User: A phenylalanine on a strand marks this site on UPF0231 protein OA57_07770, from Pasteurellaceae. What does a 68-residue minibinder need there?

Target: MDFQFRYDHLGRTVAACSMEHEAIANWINSEIYADQQKLAEVFMLVDAVKRSANPQQEQRLIGHEFSLSLNAEEVMVQANSLAFDSNDELEDGFSYYDQESLAFCGLEDFERFIAQYRTFIQGD

Starting binder: SPKYSAKEIAKIKKQFRFFEDKLNTPSMQEYIKENGGKADDSLKGRIYAHYKKIYEKLKAMLEEAANQ

Predicted structure:
């Protein structure tokens, strides 16, 4: 999983991910956006799934635009507009399955991503 | 005029290869085998169902493009 962090021309933090993980970048940019307390909540969910006796135990964090789902092995980020419970959301229009709205990664990749994001937003 | 331009076809092919590759990973193939090709309600099952749905849609679009 490839990613980078930068400041835009207004000094705001921006995460970017490779094409297959764009939705993860979109999630952190919209739902977390350098908020240390919100990021700490994500770390607590990761700790919860890692400590679970059942590696399939799932935790969810429902955001305004994106939702996070994870267990001890895998992470899913999905746009709430795409996550509306229906198969008919993808019947017409190529954009509904683009990589800006849905992404998956392993838990280890996700941990590395949020840990490096935390370091970046804390700066020195 | 054709439904898909050459640029659109190239994009569809690139996306098709991405989802094909995700379905063909050893981890996903093991899941598919263990579950008899069915998606359950687990996180892995929902990932599989989603990749399969998009893979099938993109495949149909490429077949349509081949016949335009």
């Amino acid at each position: 999983m490839d990613f980078q962090f930068r400041y835009d021309h207004l000094g705001r933090t921006v995460a970017a991910c490779s094409m297959e993980h764009e939705a993860i970048a979109n999630w952190i940019n919209s739902e977390i956006y350098a908020d240390q307390q919100k990021l700490a909540e994500v770390f607590m969910l990761v700790d919860a799934v890692k400590r679970s006796a059942n590696p399939q135990q799932e935790q969810r964090l429902i955001g305004h635009e994106f939702s996070l789902s994870l267990n001890a092995e895998e992470v899913m980020v999905q746009a709430n507009s795409l996550a509306f419970d229906s198969n008919d959301e993808l019947e017409d229009g190529f954009s509904y399955y683009d990589q800006e709205s849905l992404a998956f990664c392993g838990l280890e990749d996700f941990e590395r991503f949020i840990a490096q994001y935390r370091t970046f937003i804390q700066g020195d | 005029s054709p439904k898909y331009s050459a640029k659109e076809i190239a994009k569809i092919k690139k996306q098709f290869r991405f989802f094909e590759d995700k379905l063909n990973t050893p981890s996903m193939q093991e899941y598919i085998k263990e579950n008899g090709g069915k998606a359950d309600d687990s996180l892995k099952g929902r990932i599989y169902a989603h990749y399969k749905k998009i893979y099938e849609k993109l495949k149909a679009m490429l077949e349509e493009a081949a016949n335009q």

Model: That residue is target Phe104, and the binder's third helix meets it with Ile47, His50 and Tyr51. The site also includes acidic target residues such as Glu20, Glu58 and Glu74. However plausible, the structures and binding effects here are computed, not measured. Each variant is built on and compared with the template, the best design so far.

User: What does R46Y do in helix 3?

Model: It is predicted to weaken binding. Binder Arg46 forms a salt bridge with target Glu58, despite lying near target Arg60. With tyrosine, the binder has no reliable placement, so the lost charge pair is only a likely cause.

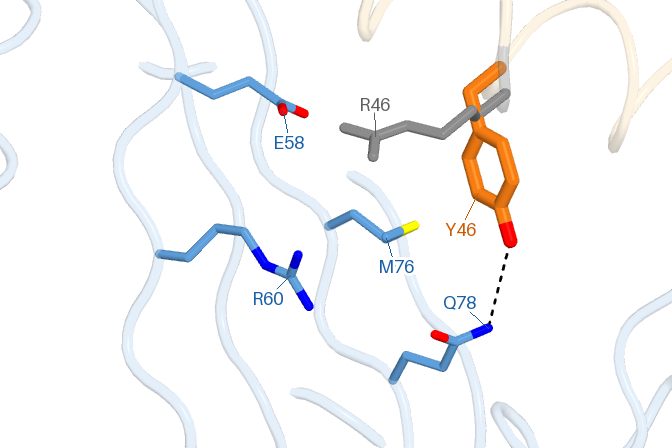
R46Y, with the old side chain gray, the new one orange, and target Glu58, Arg60 and Met76 blue. These views use one predicted model apiece and draw its polar contacts as dashes; the text counts only contacts that most of the models share.

User: And L43H/R46D, in the same helix?

Model: The pair underperforms in silico. Binder Leu43 normally rests against target Ser69, Leu70, Glu74 and Met76, while aspartate at 46 would bring a negative charge toward target Glu58. No dependable pose emerges to show which matters more.

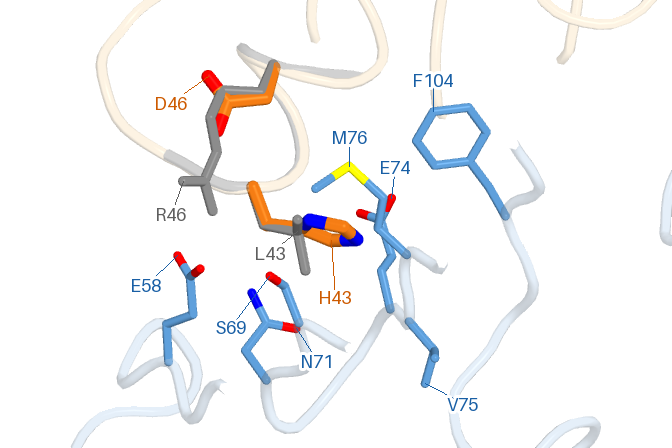
L43H/R46D laid onto the earlier pose, near target Glu58, Glu74 and Met76.

User: What about F18V/L43V?

Model: Predicted binding weakens. Binder Phe18, in helix 1, lies against target Glu20 in the template. Valine shortens both side chains and may leave gaps, but the variant's placement is too uncertain to tell.

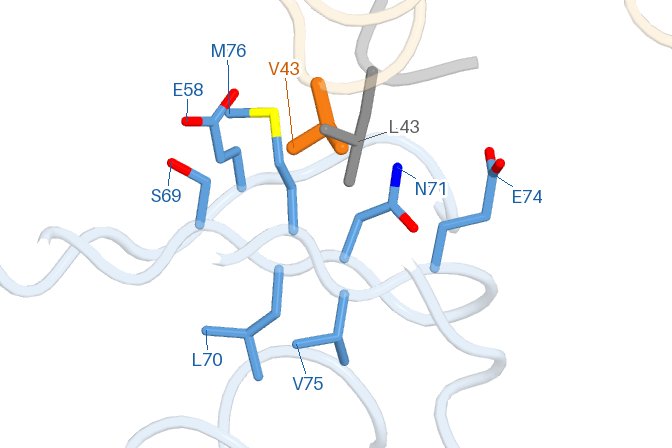
L43V among target Ser69, Leu70, Glu74 and Met76.

User: How does L43H fare alone?

Model: It also underperforms in silico, without a settled pose. This isolates position 43, where leucine probably fits the patch around target Leu70 and Met76 better than a polar ring does.

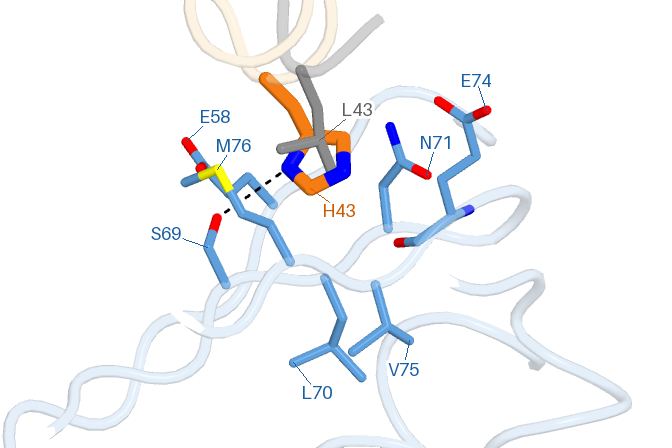
L43H beside target Ser69, Leu70 and Met76.

User: And F18H?

Model: This edit is predicted to strengthen binding and enters the template. Where phenylalanine only touches target Glu20, histidine hydrogen-bonds to it, plausibly a better match for a carboxylate. The binder also shifts, bringing its Gln15 and Leu58 against target Tyr96.

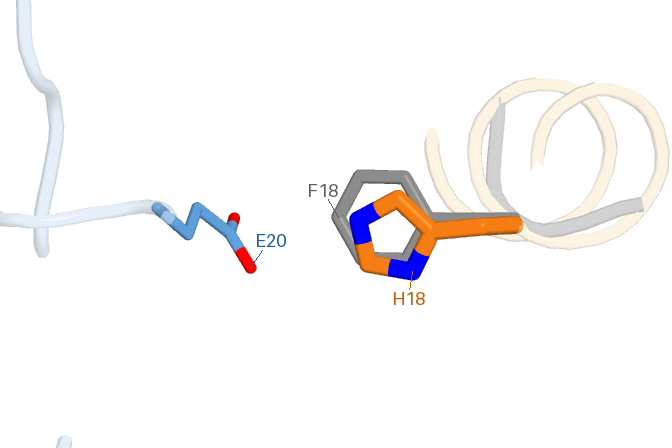
F18H at target Glu20, with the old binder laid onto the new pose.

User: What happens with I54Q/L58H, further along helix 3?

Model: The variant outperforms the template in silico and replaces it. Binder Ile54 and Leu58 lean on target Tyr97 and Tyr96, respectively, whereas neither polar replacement holds a steady contact. The contacts do not explain the gain.

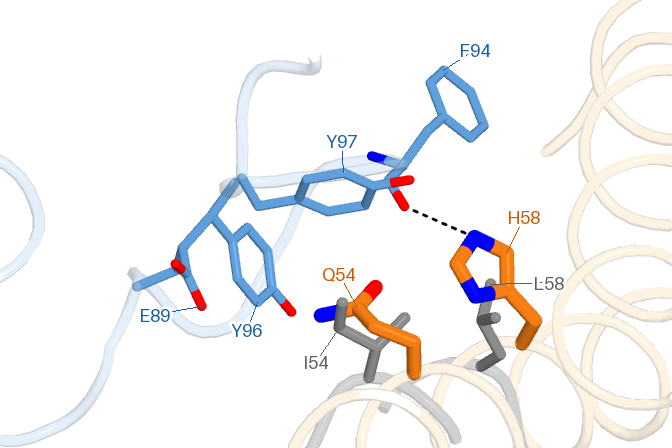
I54Q/L58H near target Phe94, Tyr96 and Tyr97.

User: What about K22R in helix 1?

Model: It is predicted to weaken binding. Binder Lys22 forms a salt bridge with target Glu20, but arginine finds no lasting partner. The charge is unchanged, so side-chain shape may matter.

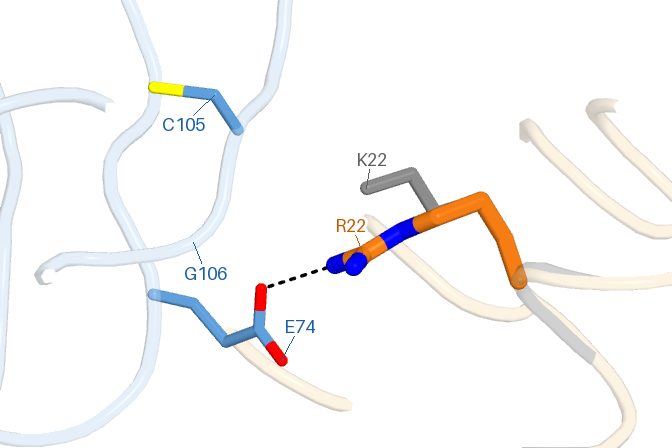
K22R near target Glu74, Cys105 and Gly106, with the old binder laid onto the new pose.

User: And F19Y/Y51A, across helices 1 and 3?

Model: Together they are predicted to strengthen binding greatly, and both carry forward. Binder Phe19 has no stable contact, but Tyr19 hydrogen-bonds to target Gln99 and lies against Phe104. Binder Ala51 still touches that ring with far less bulk than tyrosine.

The pose shifts, adding links from binder Lys14 to target Ser18 and Glu20, and from binder Gln15 to target Gln99. Alanine may make room for the new tyrosine, though neither edit is tested alone.

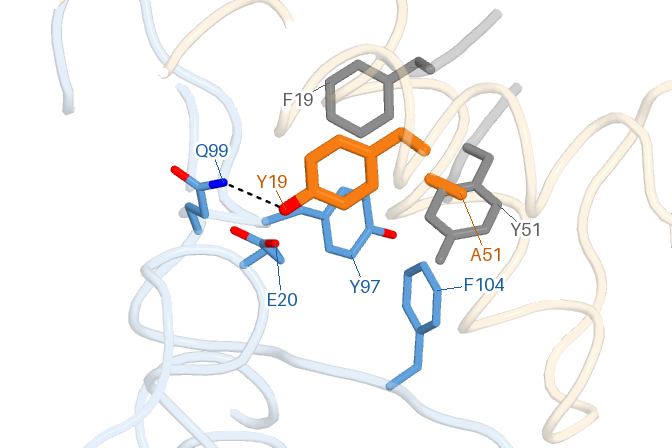
F19Y/Y51A around target Gln99 and Phe104.

User: How about M28R/I47Y, in helices 2 and 3?

Model: This variant underperforms in silico. Binder Arg28 turns a glancing contact with target Glu74 into a salt bridge, but Tyr47 keeps only target Phe104, losing isoleucine's contacts with Glu74 and Met76. Although other contacts appear, binder Lys14 loses both its partners. Tyrosine may be too bulky here.

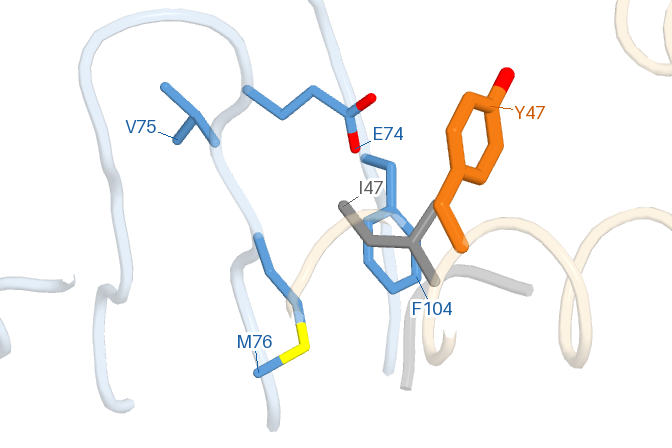
I47Y among target Glu74, Met76 and Phe104.

User: What does L43H/H50Y do?

Model: Predicted binding weakens sharply. Binder His43 now hydrogen-bonds to target Glu58, Ser69 and Asn71, but gives up leucine's packing against Glu74 and Met76. Binder Tyr50 keeps histidine's neighbors yet loses its hydrogen bond to the backbone of target Leu102. The added polar contacts apparently cannot repay these and other losses.

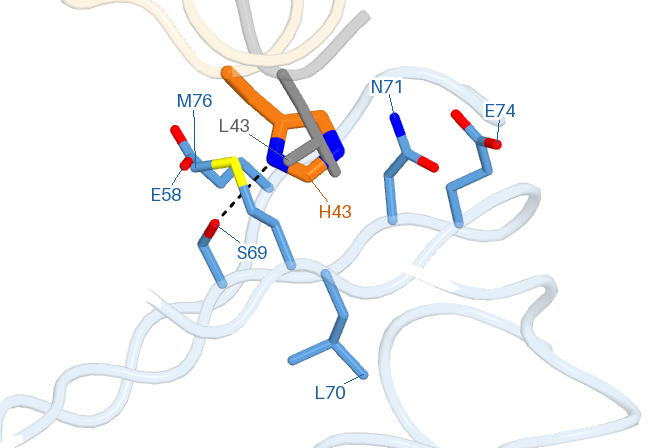
L43H beside target Glu58, Ser69 and Asn71.

User: And H50I/K53W, both in helix 3?

Model: In silico, it underperforms. Binder Ile50 still touches target Leu102 but loses the backbone bond and the contacts with Tyr97 and Phe104. Binder Trp53 reaches target Phe94, where lysine meets Ser95. The losses at 50 may outweigh that exchange.

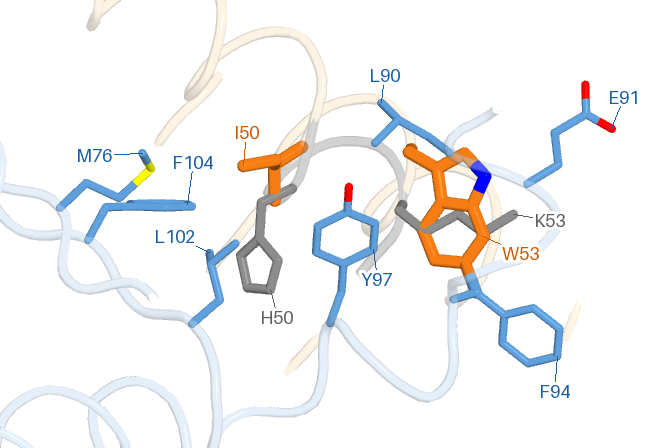
H50I/K53W near target Phe94, Tyr97, Leu102 and Phe104.

User: What about Y19E/Q54L?

Model: These edits are predicted to weaken binding substantially. Binder Glu19 loses tyrosine's hold on target Gln99 and Phe104. In the current template, binder Gln54 hydrogen-bonds to the backbone of target Tyr97, a residue leucine can only rest against. The pose moves too, and either edit could be responsible.

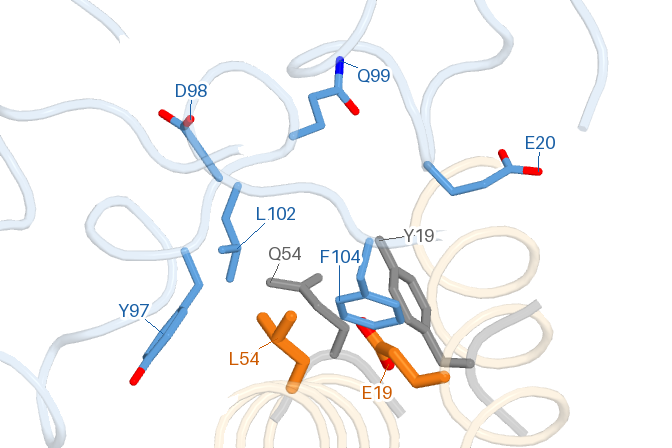
Y19E/Q54L around target Tyr97, Gln99 and Phe104.

User: How does L43A/R46N fare?

Model: It underperforms by a wide margin in silico, with no trustworthy pose. The shorter side chains presumably sacrifice both binder Leu43's broad packing and the salt bridge from binder Arg46 to target Glu58.

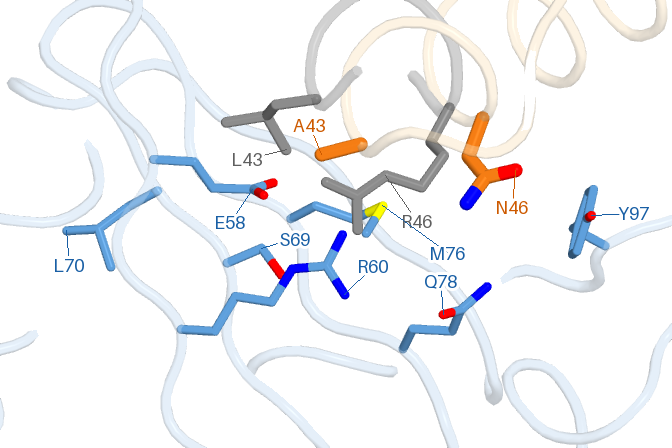
L43A/R46N near target Glu58, Leu70 and Met76.

User: And K44E/H58L, in helix 3?

Model: Modelled binding is much weaker. Binder Lys44 pairs with target Glu73 and Glu74, so glutamate probably turns attraction into repulsion, and the pose shifts. Binder His58 only grazes target Gln99, and leucine there has no steady partner, so its share is unclear.

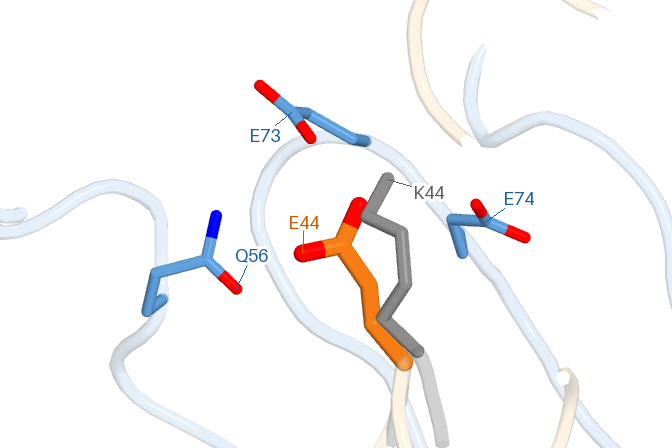
K44E beside target Glu73 and Glu74.

User: What happens with Q15S/K53A?

Model: The pair is predicted to strengthen binding and joins the template. In helix 1, binder Ser15 keeps glutamine's hydrogen bond to target Gln99 while dropping its contact with Glu20. Binder Ala53 merely brushes target Ser95, which lysine packs against. No new contact accounts for the improvement.

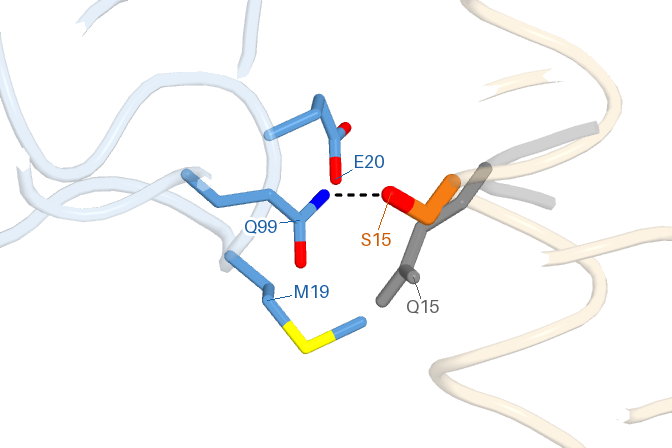
Q15S near target Met19, Glu20 and Gln99.

User: What about K38Y, in a loop?

Model: Predicted binding is essentially unchanged, so the template stays. Neither lysine nor tyrosine engages the target consistently from there.

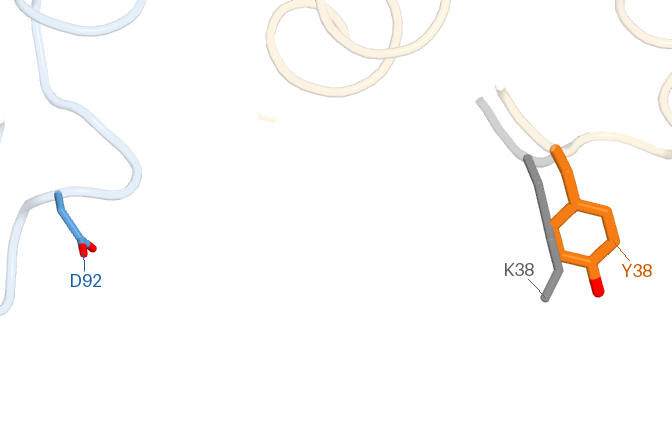
K38Y with target Asp92.

User: And S27Y/E56L, in helices 2 and 3?

Model: It roughly matches the template in silico and is not kept. Binder Tyr27 retains serine's hydrogen bond to target Glu73 and adds packing against Glu73 and Glu74, but binder Lys44 loses its salt bridges to both. These changes may cancel. Binder position 56 has no regular contact either way.

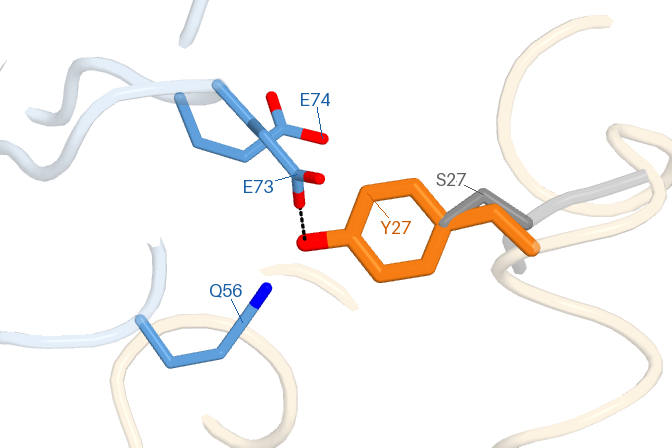
S27Y beside target Glu73 and Glu74.

User: How does H50M/H58T do?

Model: It is predicted to weaken binding. Binder Met50 touches target Leu102 and Phe104 but lacks histidine's backbone bond and its contact with target Tyr97. Binder Thr58 loses only faint contacts. The pose shifts, and binder Lys14 parts from target Asp2 and Ser18.

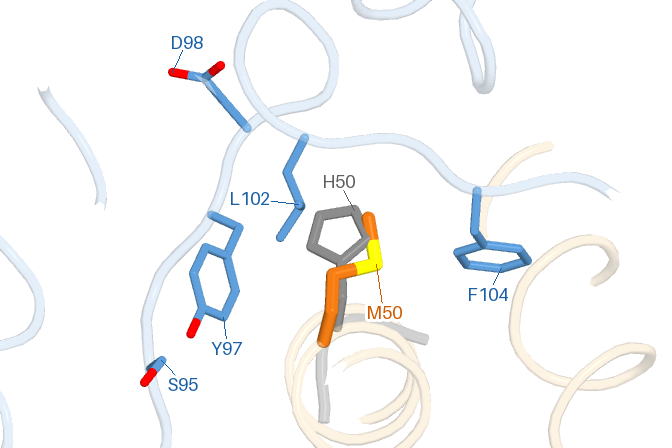
H50M among target Tyr97, Leu102 and Phe104.

User: Which design ranks highest overall?

Model: The template carrying Q15S/F18H/F19Y/Y51A/K53A/I54Q/L58H far outperforms the start in silico, with a confidently predicted interface.

Its sequence: SPKYSAKEIAKIKKSFRHYEDKLNTPSMQEYIKENGGKADDSLKGRIYAHAKAQYEKHKAMLEEAANQ

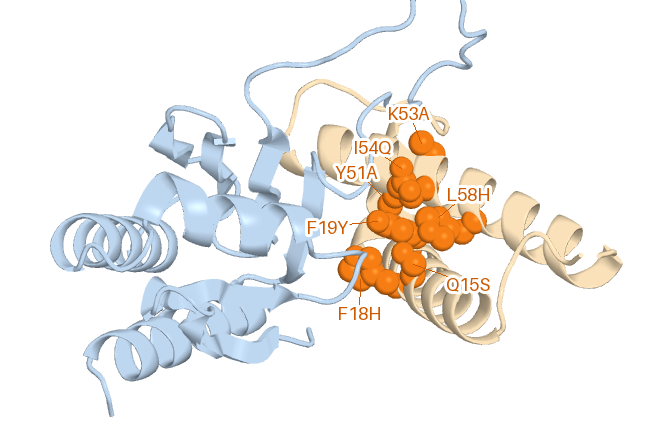
The final complex, with the target pale blue, the binder pale orange and side chains that differ from the start as orange spheres.

User: So what does this target want from a binder?

Model: The predictions favor surrounding target Phe104 with binder His18, Tyr19, Ile47, His50 and a small Ala51, while aliphatic Leu43 and Ile47 cover target Met76. They also favor side chains able to hydrogen-bond: binder Ser15 and Tyr19 to target Gln99, and binder His50 and Gln54 to the target backbone at Leu102 and Tyr97.

Positive charges suit the acidic parts of the site. Binder Lys14 pairs with target Asp2 and Glu20, binder Lys22 with target Glu74, binder Lys44 with target Glu73 and Glu74, and binder Arg46 with target Glu58.

In the binder, the predictions disfavor histidine at 43, tyrosine at 46 and arginine at 22. Paired edits argue, less directly, against shrinking Leu43, enlarging Ile47, placing acids at 19, 44 or 46, and replacing His50 with a side chain that loses its bond to the target backbone.